# Side-chain replacements in a nanobody against Glutaredoxin-1-like

Our target was Glutaredoxin-1-like from Psittaciformes.

Target sequence: MPDQLVENKIRCDKVTLFIERGCHYCRNAEEMLKKYNFVPGSLEVVDITQRKDVQDYLQQRTGQRTLPVVFIGRCCIGGLSDLQNVDCKLPRILQQIGALR

Starting nanobody, numbered sequentially along the chain: QVQLQESGGGLVQPGGSLRLSCAASGFTLSNFRLYWVRQAPEKGLEWVSTIRANGGSPYYKDSVKGRFTVSRDNAKNTLYLQMNSLKPEDAAQYYCAAVGLDDGSYTDYRGQGTQVTVSS

Predicted starting complex, target first:
């Protein structure tokens, strides 16, 4: 049930990062996010390397073909480049959604 | 004051049809990515459809594809969900939502929902 796995993880007060192993873009996105002091459970990194069904669902759900897939709250912002484009505003955004201590 | 208001829910028999509406005030719907989501008792939220901003085509969860159609009336700032060939599994509270990031500000608007009941 790949839809339930994905949808149960996406919440308004949380950042959810879907990744695969060996992906440099995924590692970079994770590094960018981990510099912040998240409330426990408000940053989740989900490894879907072994879950092609989840990868297919995410492509259907978001229109994005590649990983990482980044959700800030319930908003899919895209991948690494999209995360980089909001980098200077991340502290404000993350504070607004209640994800930071 | 921003508001989303869903309407058009009700009781139908299996195989029946309903048309849901989502009316927006305080913002322009076509500028946002929109979602139809639903929630049945004892189930989590379920994504139904994504509606792209500025005239992009909607896309649907596989289980509703071919049965549900999204349309938009920009003059009325209103989104519609036409639901055909309804099944008991489609019974849920249906919500429309506008979600996005704009100028470093997170937006997450959701209406109160409208109940769809499919009697067996």

All the structures and binding effects here were predicted, and none was measured.

## Asp103Ile/Gly104Met

We begin in the nanobody's CDR3 loop, with Asp103Ile/Gly104Met. Asp103 formed a salt bridge with target Lys89, while Gly104 only grazed target Lys89, Arg92, Ile93 and Gln96. This variant was predicted to bind far worse than the starting design, which remained the parent sequence. No reliable complex emerged. Losing the charge pair or crowding the glycine's position could each have been responsible.

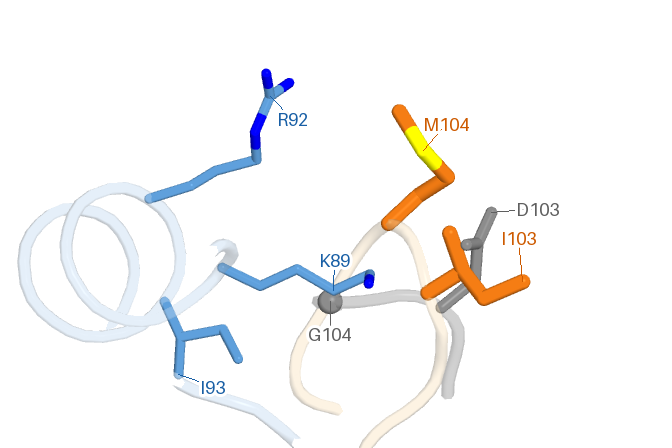
Asp103Ile/Gly104Met, with old side chains in gray, new ones in orange, and target Lys89, Arg92 and Ile93 in blue. Only one of the repeated predictions is pictured each time, with dashes for its possible hydrogen bonds; a bond that most other predictions lack is treated as absent in the text.

## Arg33Asn

In CDR1, Arg33Asn replaced a long, positive side chain that brushed target Thr62. Predicted binding was far stronger, and this became the parent sequence. Asn33 made only faint contact with target Cys75 and Cys76, and nanobody Asp62 lost a hydrogen bond to target Gln60, so the contacts did not explain the gain. Perhaps arginine's bulk or charge had been a burden.

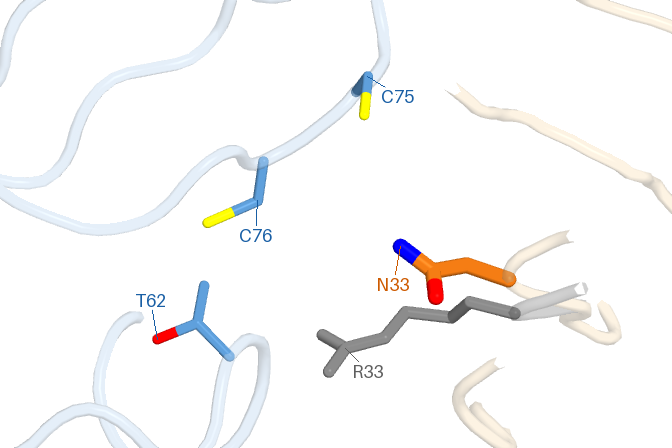
Arg33Asn with target Thr62, Cys75 and Cys76.

## Leu101Ile

Back in CDR3, Leu101Ile reshaped a side chain that rested against target Ile77 and Ile93. The replacement was predicted to improve binding and was carried forward. Ile101 kept the Ile93 contact and exchanged Ile77 for target Ile72 and Cys75, while the backbone of nanobody Leu45 gained a hydrogen bond to target Gln4. Branching closer to the backbone probably suited this hydrophobic patch.

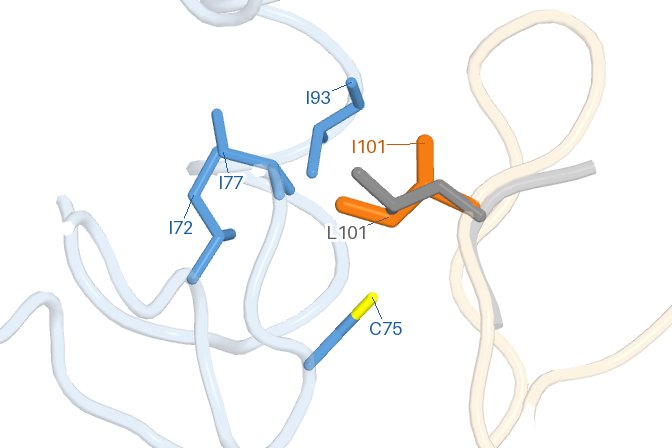
Leu101Ile among target Ile72, Cys75, Ile77 and Ile93.

## Gly104Gln

Gly104Gln added a polar side chain where CDR3 skimmed the target helix from Lys89 to Gln96. It ranked lower than the parent sequence and was dropped. Glutamine made only glancing contacts with that helix, and nanobody Val99 lost its packing against target Arg74. The added bulk may have shifted the loop for little return.

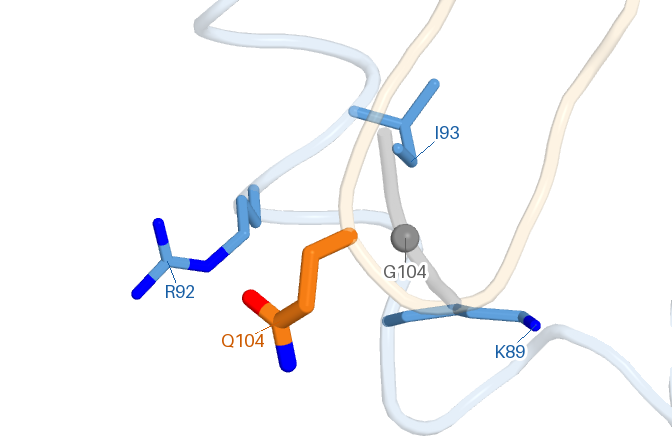
Gly104Gln beside target Lys89, Arg92 and Ile93.

## Ser105Arg/Tyr106Phe

Now consider two CDR3 neighbors, in Ser105Arg/Tyr106Phe. Ser105 scarcely reached target Gln96. Tyr106 lay against target Gly73 and Ile97, hydrogen-bonding through its hydroxyl to the backbone of target Arg74 and through its own backbone to Gln96. The predicted effect was strongly negative, and the parent sequence stayed. With no dependable model of the complex, this pair alone could not tell us whether the added charge or the missing hydroxyl mattered.

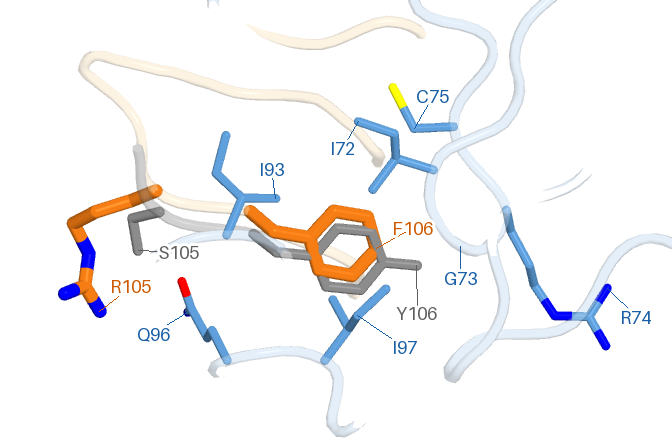
Ser105Arg/Tyr106Phe with target residues including Gly73, Arg74, Gln96 and Ile97.

## Thr50Ser

Thr50Ser removed a methyl group from a CDR2 residue in light contact with target Arg61. Predicted binding was essentially unchanged, and threonine was retained. Serine touched Arg61 just as lightly, suggesting that the methyl contributed little. Nanobody Leu45 lost its bond to target Gln4, and nanobody Ile101 its packing against target Cys75, without evident cost.

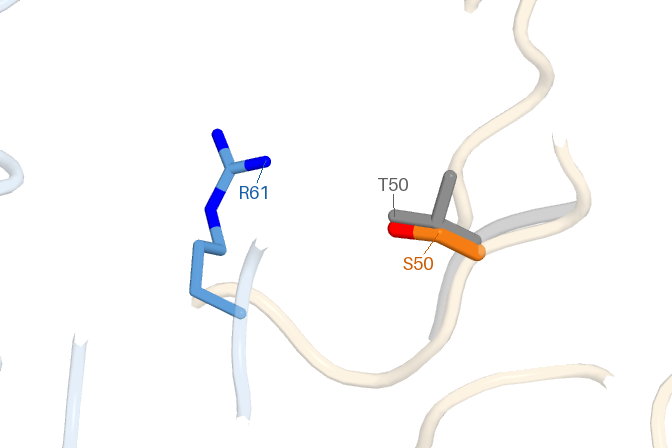
Thr50Ser next to target Arg61.

## Tyr106Phe

What about Tyr106Phe by itself? It preserved the CDR3 ring that met target Gly73 and Ile97 and removed the hydroxyl bonded to the backbone of target Arg74. The variant ranked far lower and was set aside. No trustworthy binding arrangement was found, which suggested that this hydrogen bond anchored the loop. The replacement was also sufficient to account for the earlier pair's result.

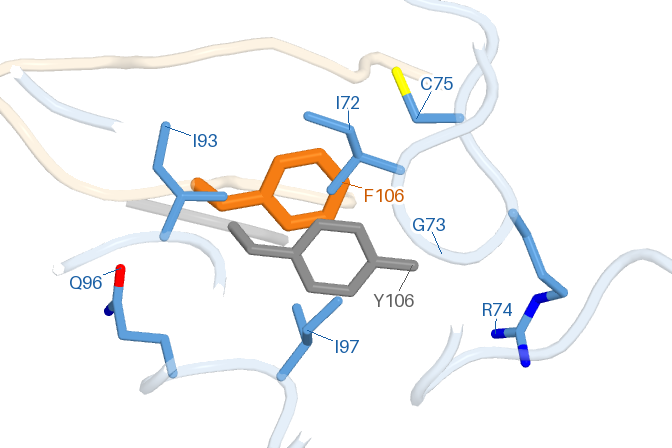
Tyr106Phe with target Ile72 through Cys75, Ile93, Gln96 and Ile97.

## Tyr106Met

Tyr106Met put a flexible, hydrophobic chain in place of the same tyrosine, with its contacts to target Gly73, Arg74, Gln96 and Ile97. Predicted binding was much weaker, so tyrosine stayed. Methionine packed against target Ile72, Cys75 and Ile97 and kept the backbone bond to Gln96. However, the bond to Arg74 disappeared, and nanobody Ile101 no longer packed against Cys75. Hydrophobic contact apparently could not stand in for the ring and its hydroxyl.

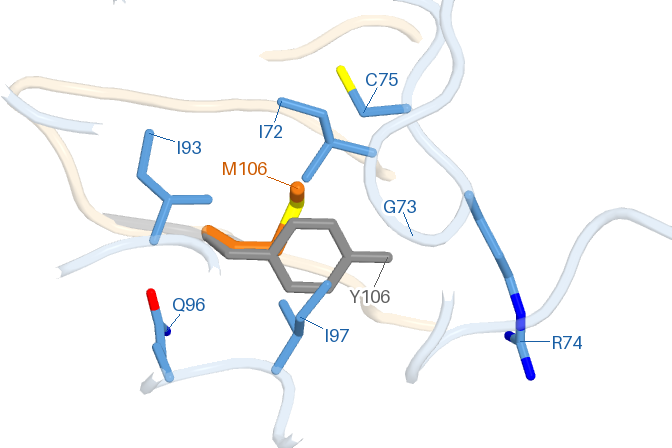
Tyr106Met with target residues including Ile72, Arg74, Cys75 and Ile97.

## Val99Leu/Gly104Phe

Val99Leu/Gly104Phe enlarged two CDR3 residues. Val99 sat against target Arg74 and Cys75, and Gly104 lay loosely along the target helix around Arg92. Together they were predicted to impair binding severely, and neither was kept. The nanobody could not be placed with confidence. Crowding was a plausible cause, at either position or both.

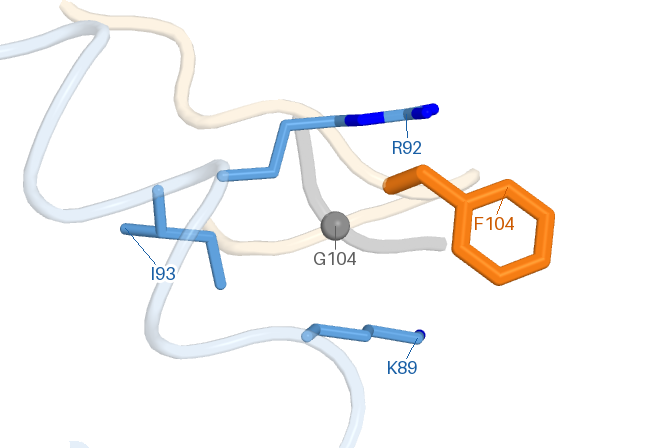
The Gly104Phe replacement beside target Lys89, Arg92 and Ile93.

## Gly104Leu

Gly104Leu changed only that glycine, with its faint contacts to the target helix. This variant was predicted to bind worse and was not retained. Notice that leucine did gain contacts, both packing and a backbone hydrogen bond with target Arg92. Since polar and hydrophobic replacements both lost ground, the loop may have depended on glycine's small size or backbone freedom.

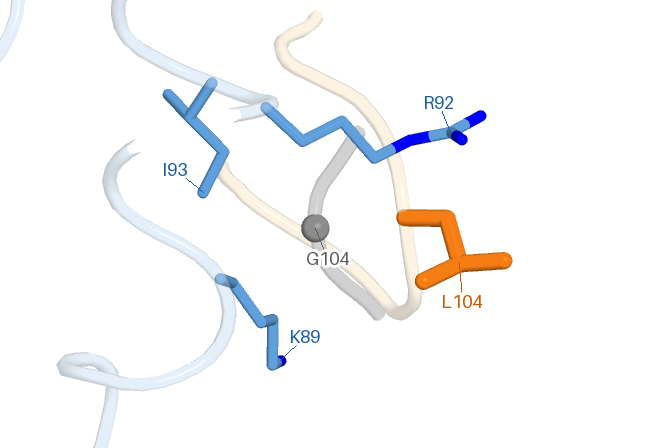
Gly104Leu with target Lys89, Arg92 and Ile93.

## Asp103Glu

Asp103Glu lengthened the CDR3 acid paired with target Lys89. The predicted effect was neutral, and the parent sequence stood. Glutamate preserved the salt bridge, although nanobody Arg52 lost a hydrogen bond to the backbone of target Thr62. The flexible lysine could probably accommodate an acid of either length.

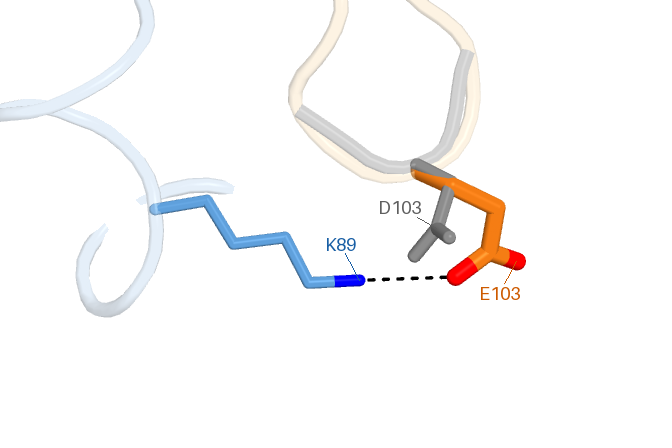
Asp103Glu and target Lys89.

## Ser105Gly

Ser105Gly removed the small CDR3 side chain at a position that grazed target Gln96. It ranked about level with the parent sequence, which was kept. Glycine brushed target Arg92 and Gln96, while nanobody Leu45 lost its bond to target Gln4. The serine side chain seemed dispensable.

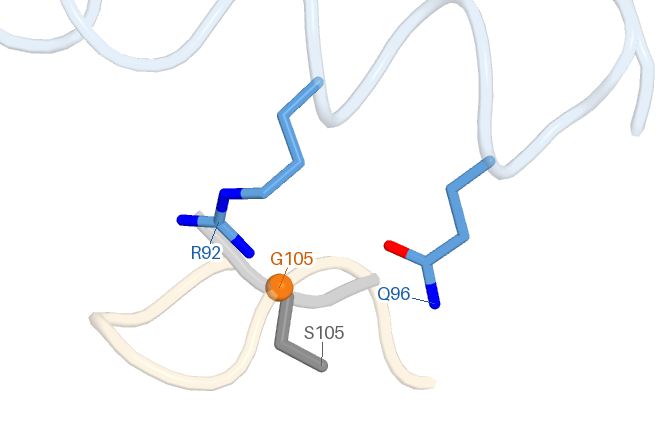
Ser105Gly near target Arg92 and Gln96.

## Gly100Thr/Ser105Gly

Gly100Thr/Ser105Gly altered two CDR3 residues in marginal contact with target Cys75 and Gln96, respectively. The pair was predicted to bind better, and both replacements entered the parent sequence. The new residues touched the same partners just as faintly, so contacts offered no explanation. Because Ser105Gly alone had been neutral, the gain pointed to Thr100, by itself or together with Gly105. Its branched side chain may have steadied the loop.

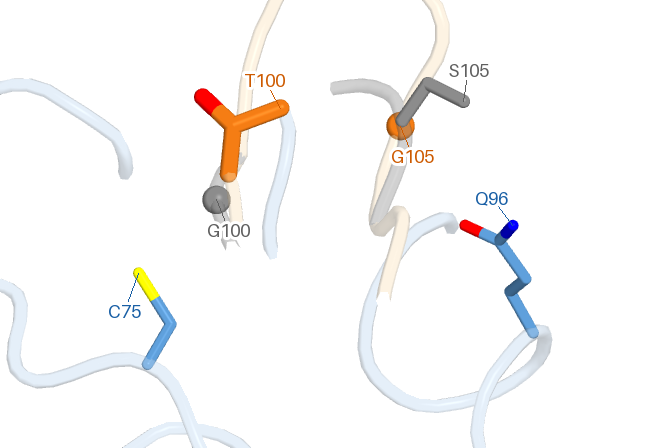
Gly100Thr/Ser105Gly with target Cys75 and Gln96.

## Pro58Thr

Over in CDR2, Pro58Thr replaced a residue with no consistent target contact. Predicted binding stayed about the same, and proline was kept. Threonine found no steady partner either, and nanobody Arg52 lost its bond to the backbone of target Thr62. This position probably lay too far from the target to matter much.

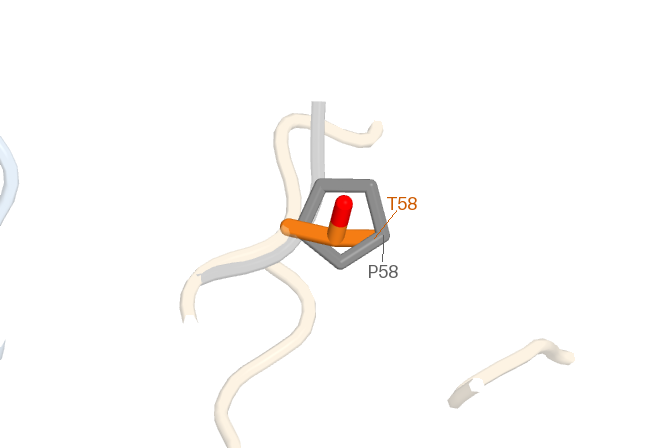
Pro58Thr, with no target residue close enough to be drawn.

## Tyr106Leu

Tyr106Leu brings us back to the CDR3 tyrosine that packed against target Gly73 and Ile97 and bonded to Arg74 and Gln96. The variant ranked far below the parent sequence and was discarded. Leucine kept the backbone bond to Gln96 but packed against target Ile72 and Ile93 instead. The hydrogen bond to Arg74 was gone, as was nanobody Val99's packing there. Like phenylalanine and methionine, leucine lacked the hydroxyl, the likeliest common cause.

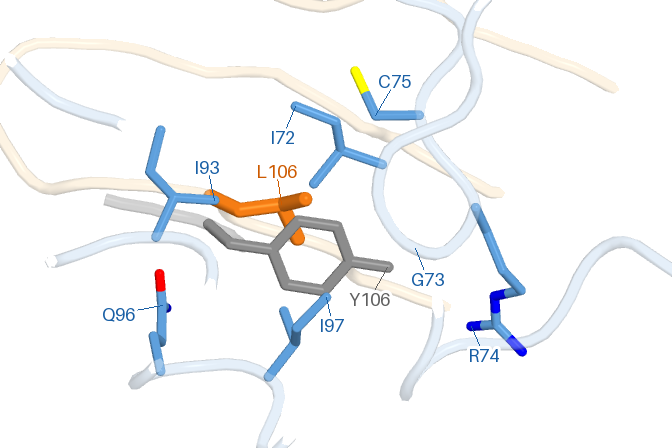
Tyr106Leu with target residues including Ile72, Arg74, Ile93 and Gln96.

## Asp108Lys

Asp108Lys reversed the charge of the CDR3 residue that formed a salt bridge with target Arg74. It was predicted to impair binding greatly, and aspartate remained. No credible complex was obtained. Lysine presumably turned attraction into repulsion, especially with nanobody Arg110 already near that target arginine.

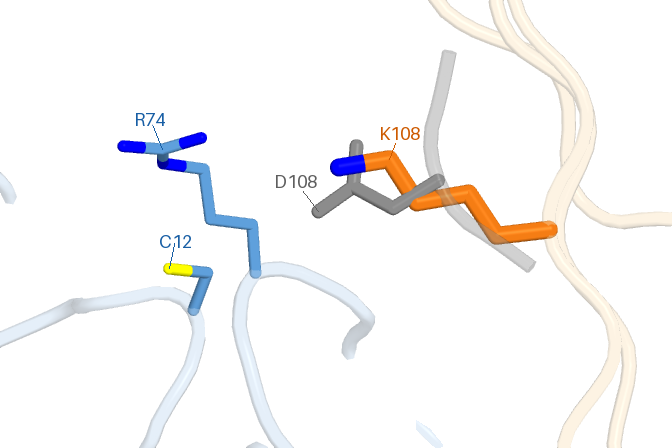
Asp108Lys with target Cys12 and Arg74.

## Val99Ser/Asp108Trp

Val99Ser/Asp108Trp changed both the CDR3 valine lying against target Arg74 and Cys75 and the aspartate paired with Arg74. Predicted binding was far weaker, and the parent sequence was unchanged. Ser99 packed only against Cys75, while Trp108 leaned on target Cys12 and Arg74 without a salt bridge. Elsewhere in the nanobody, Tyr106 gained contact with Cys75, Ile101 lost target Ile93, and Arg110 was no longer close to Arg74. The lost charge pair and packing probably outweighed any gains, although neither replacement was tested alone.

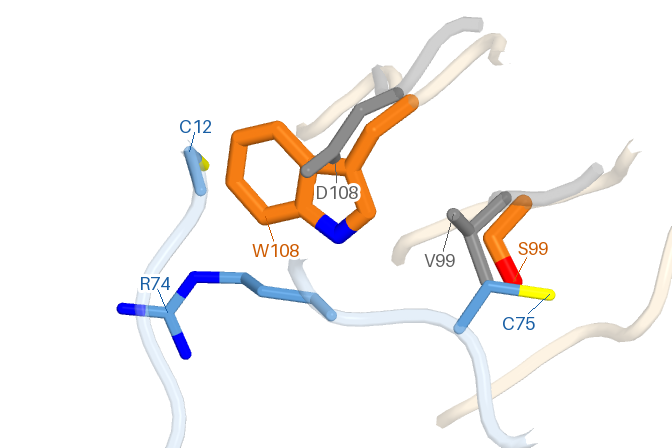
Val99Ser/Asp108Trp with target Cys12, Arg74 and Cys75.

## Arg33Asn/Gly100Thr/Leu101Ile/Ser105Gly

The highest-ranked design carried Arg33Asn/Gly100Thr/Leu101Ile/Ser105Gly. It had a confidently modelled interface and was predicted to bind far better than the starting nanobody.

Final sequence: QVQLQESGGGLVQPGGSLRLSCAASGFTLSNFNLYWVRQAPEKGLEWVSTIRANGGSPYYKDSVKGRFTVSRDNAKNTLYLQMNSLKPEDAAQYYCAAVTIDDGGYTDYRGQGTQVTVSS

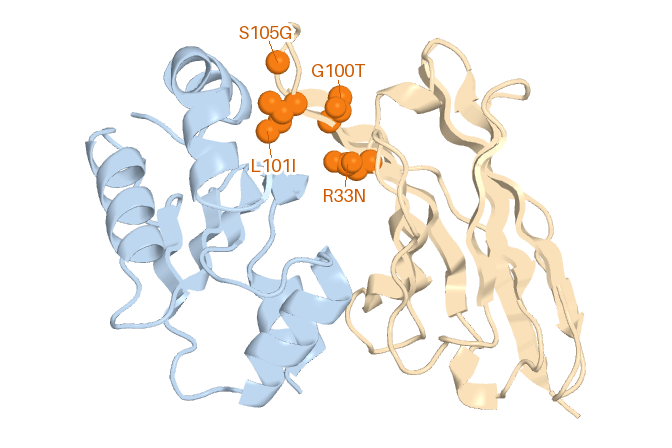
The whole final complex, with the target in pale blue, the nanobody in pale orange, and side chains that differ from the start as orange spheres.

So what did this target want from a binder? The predictions favored a CDR3 with tyrosine at 106, able to hydrogen-bond to the backbone of target Arg74, and isoleucine at 101, fitted against target Ile72, Cys75 and Ile93. They also favored aspartate at 108 opposite target Arg74, and accepted either acid at 103 opposite target Lys89. Val99 supplied compact packing beside them, though it was never varied alone. At lightly contacting nanobody positions, the preferences were asparagine over arginine at 33, glycine at 104, and threonine at 100 alongside glycine at 105.

Outside CDR3, nanobody Trp47, Arg52, Tyr59 and Asp62 met the target between Tyr57 and Gly63, and nanobody Lys61 paired with target Asp3. None of these was varied, so their preferences remained open.

The predictions argued against replacing nanobody Tyr106, adding bulk at 104, or putting a positive charge at 108. Where larger or more hydrophobic side chains picked up new contacts, as at 104 and 108, those contacts were not enough to improve predicted binding.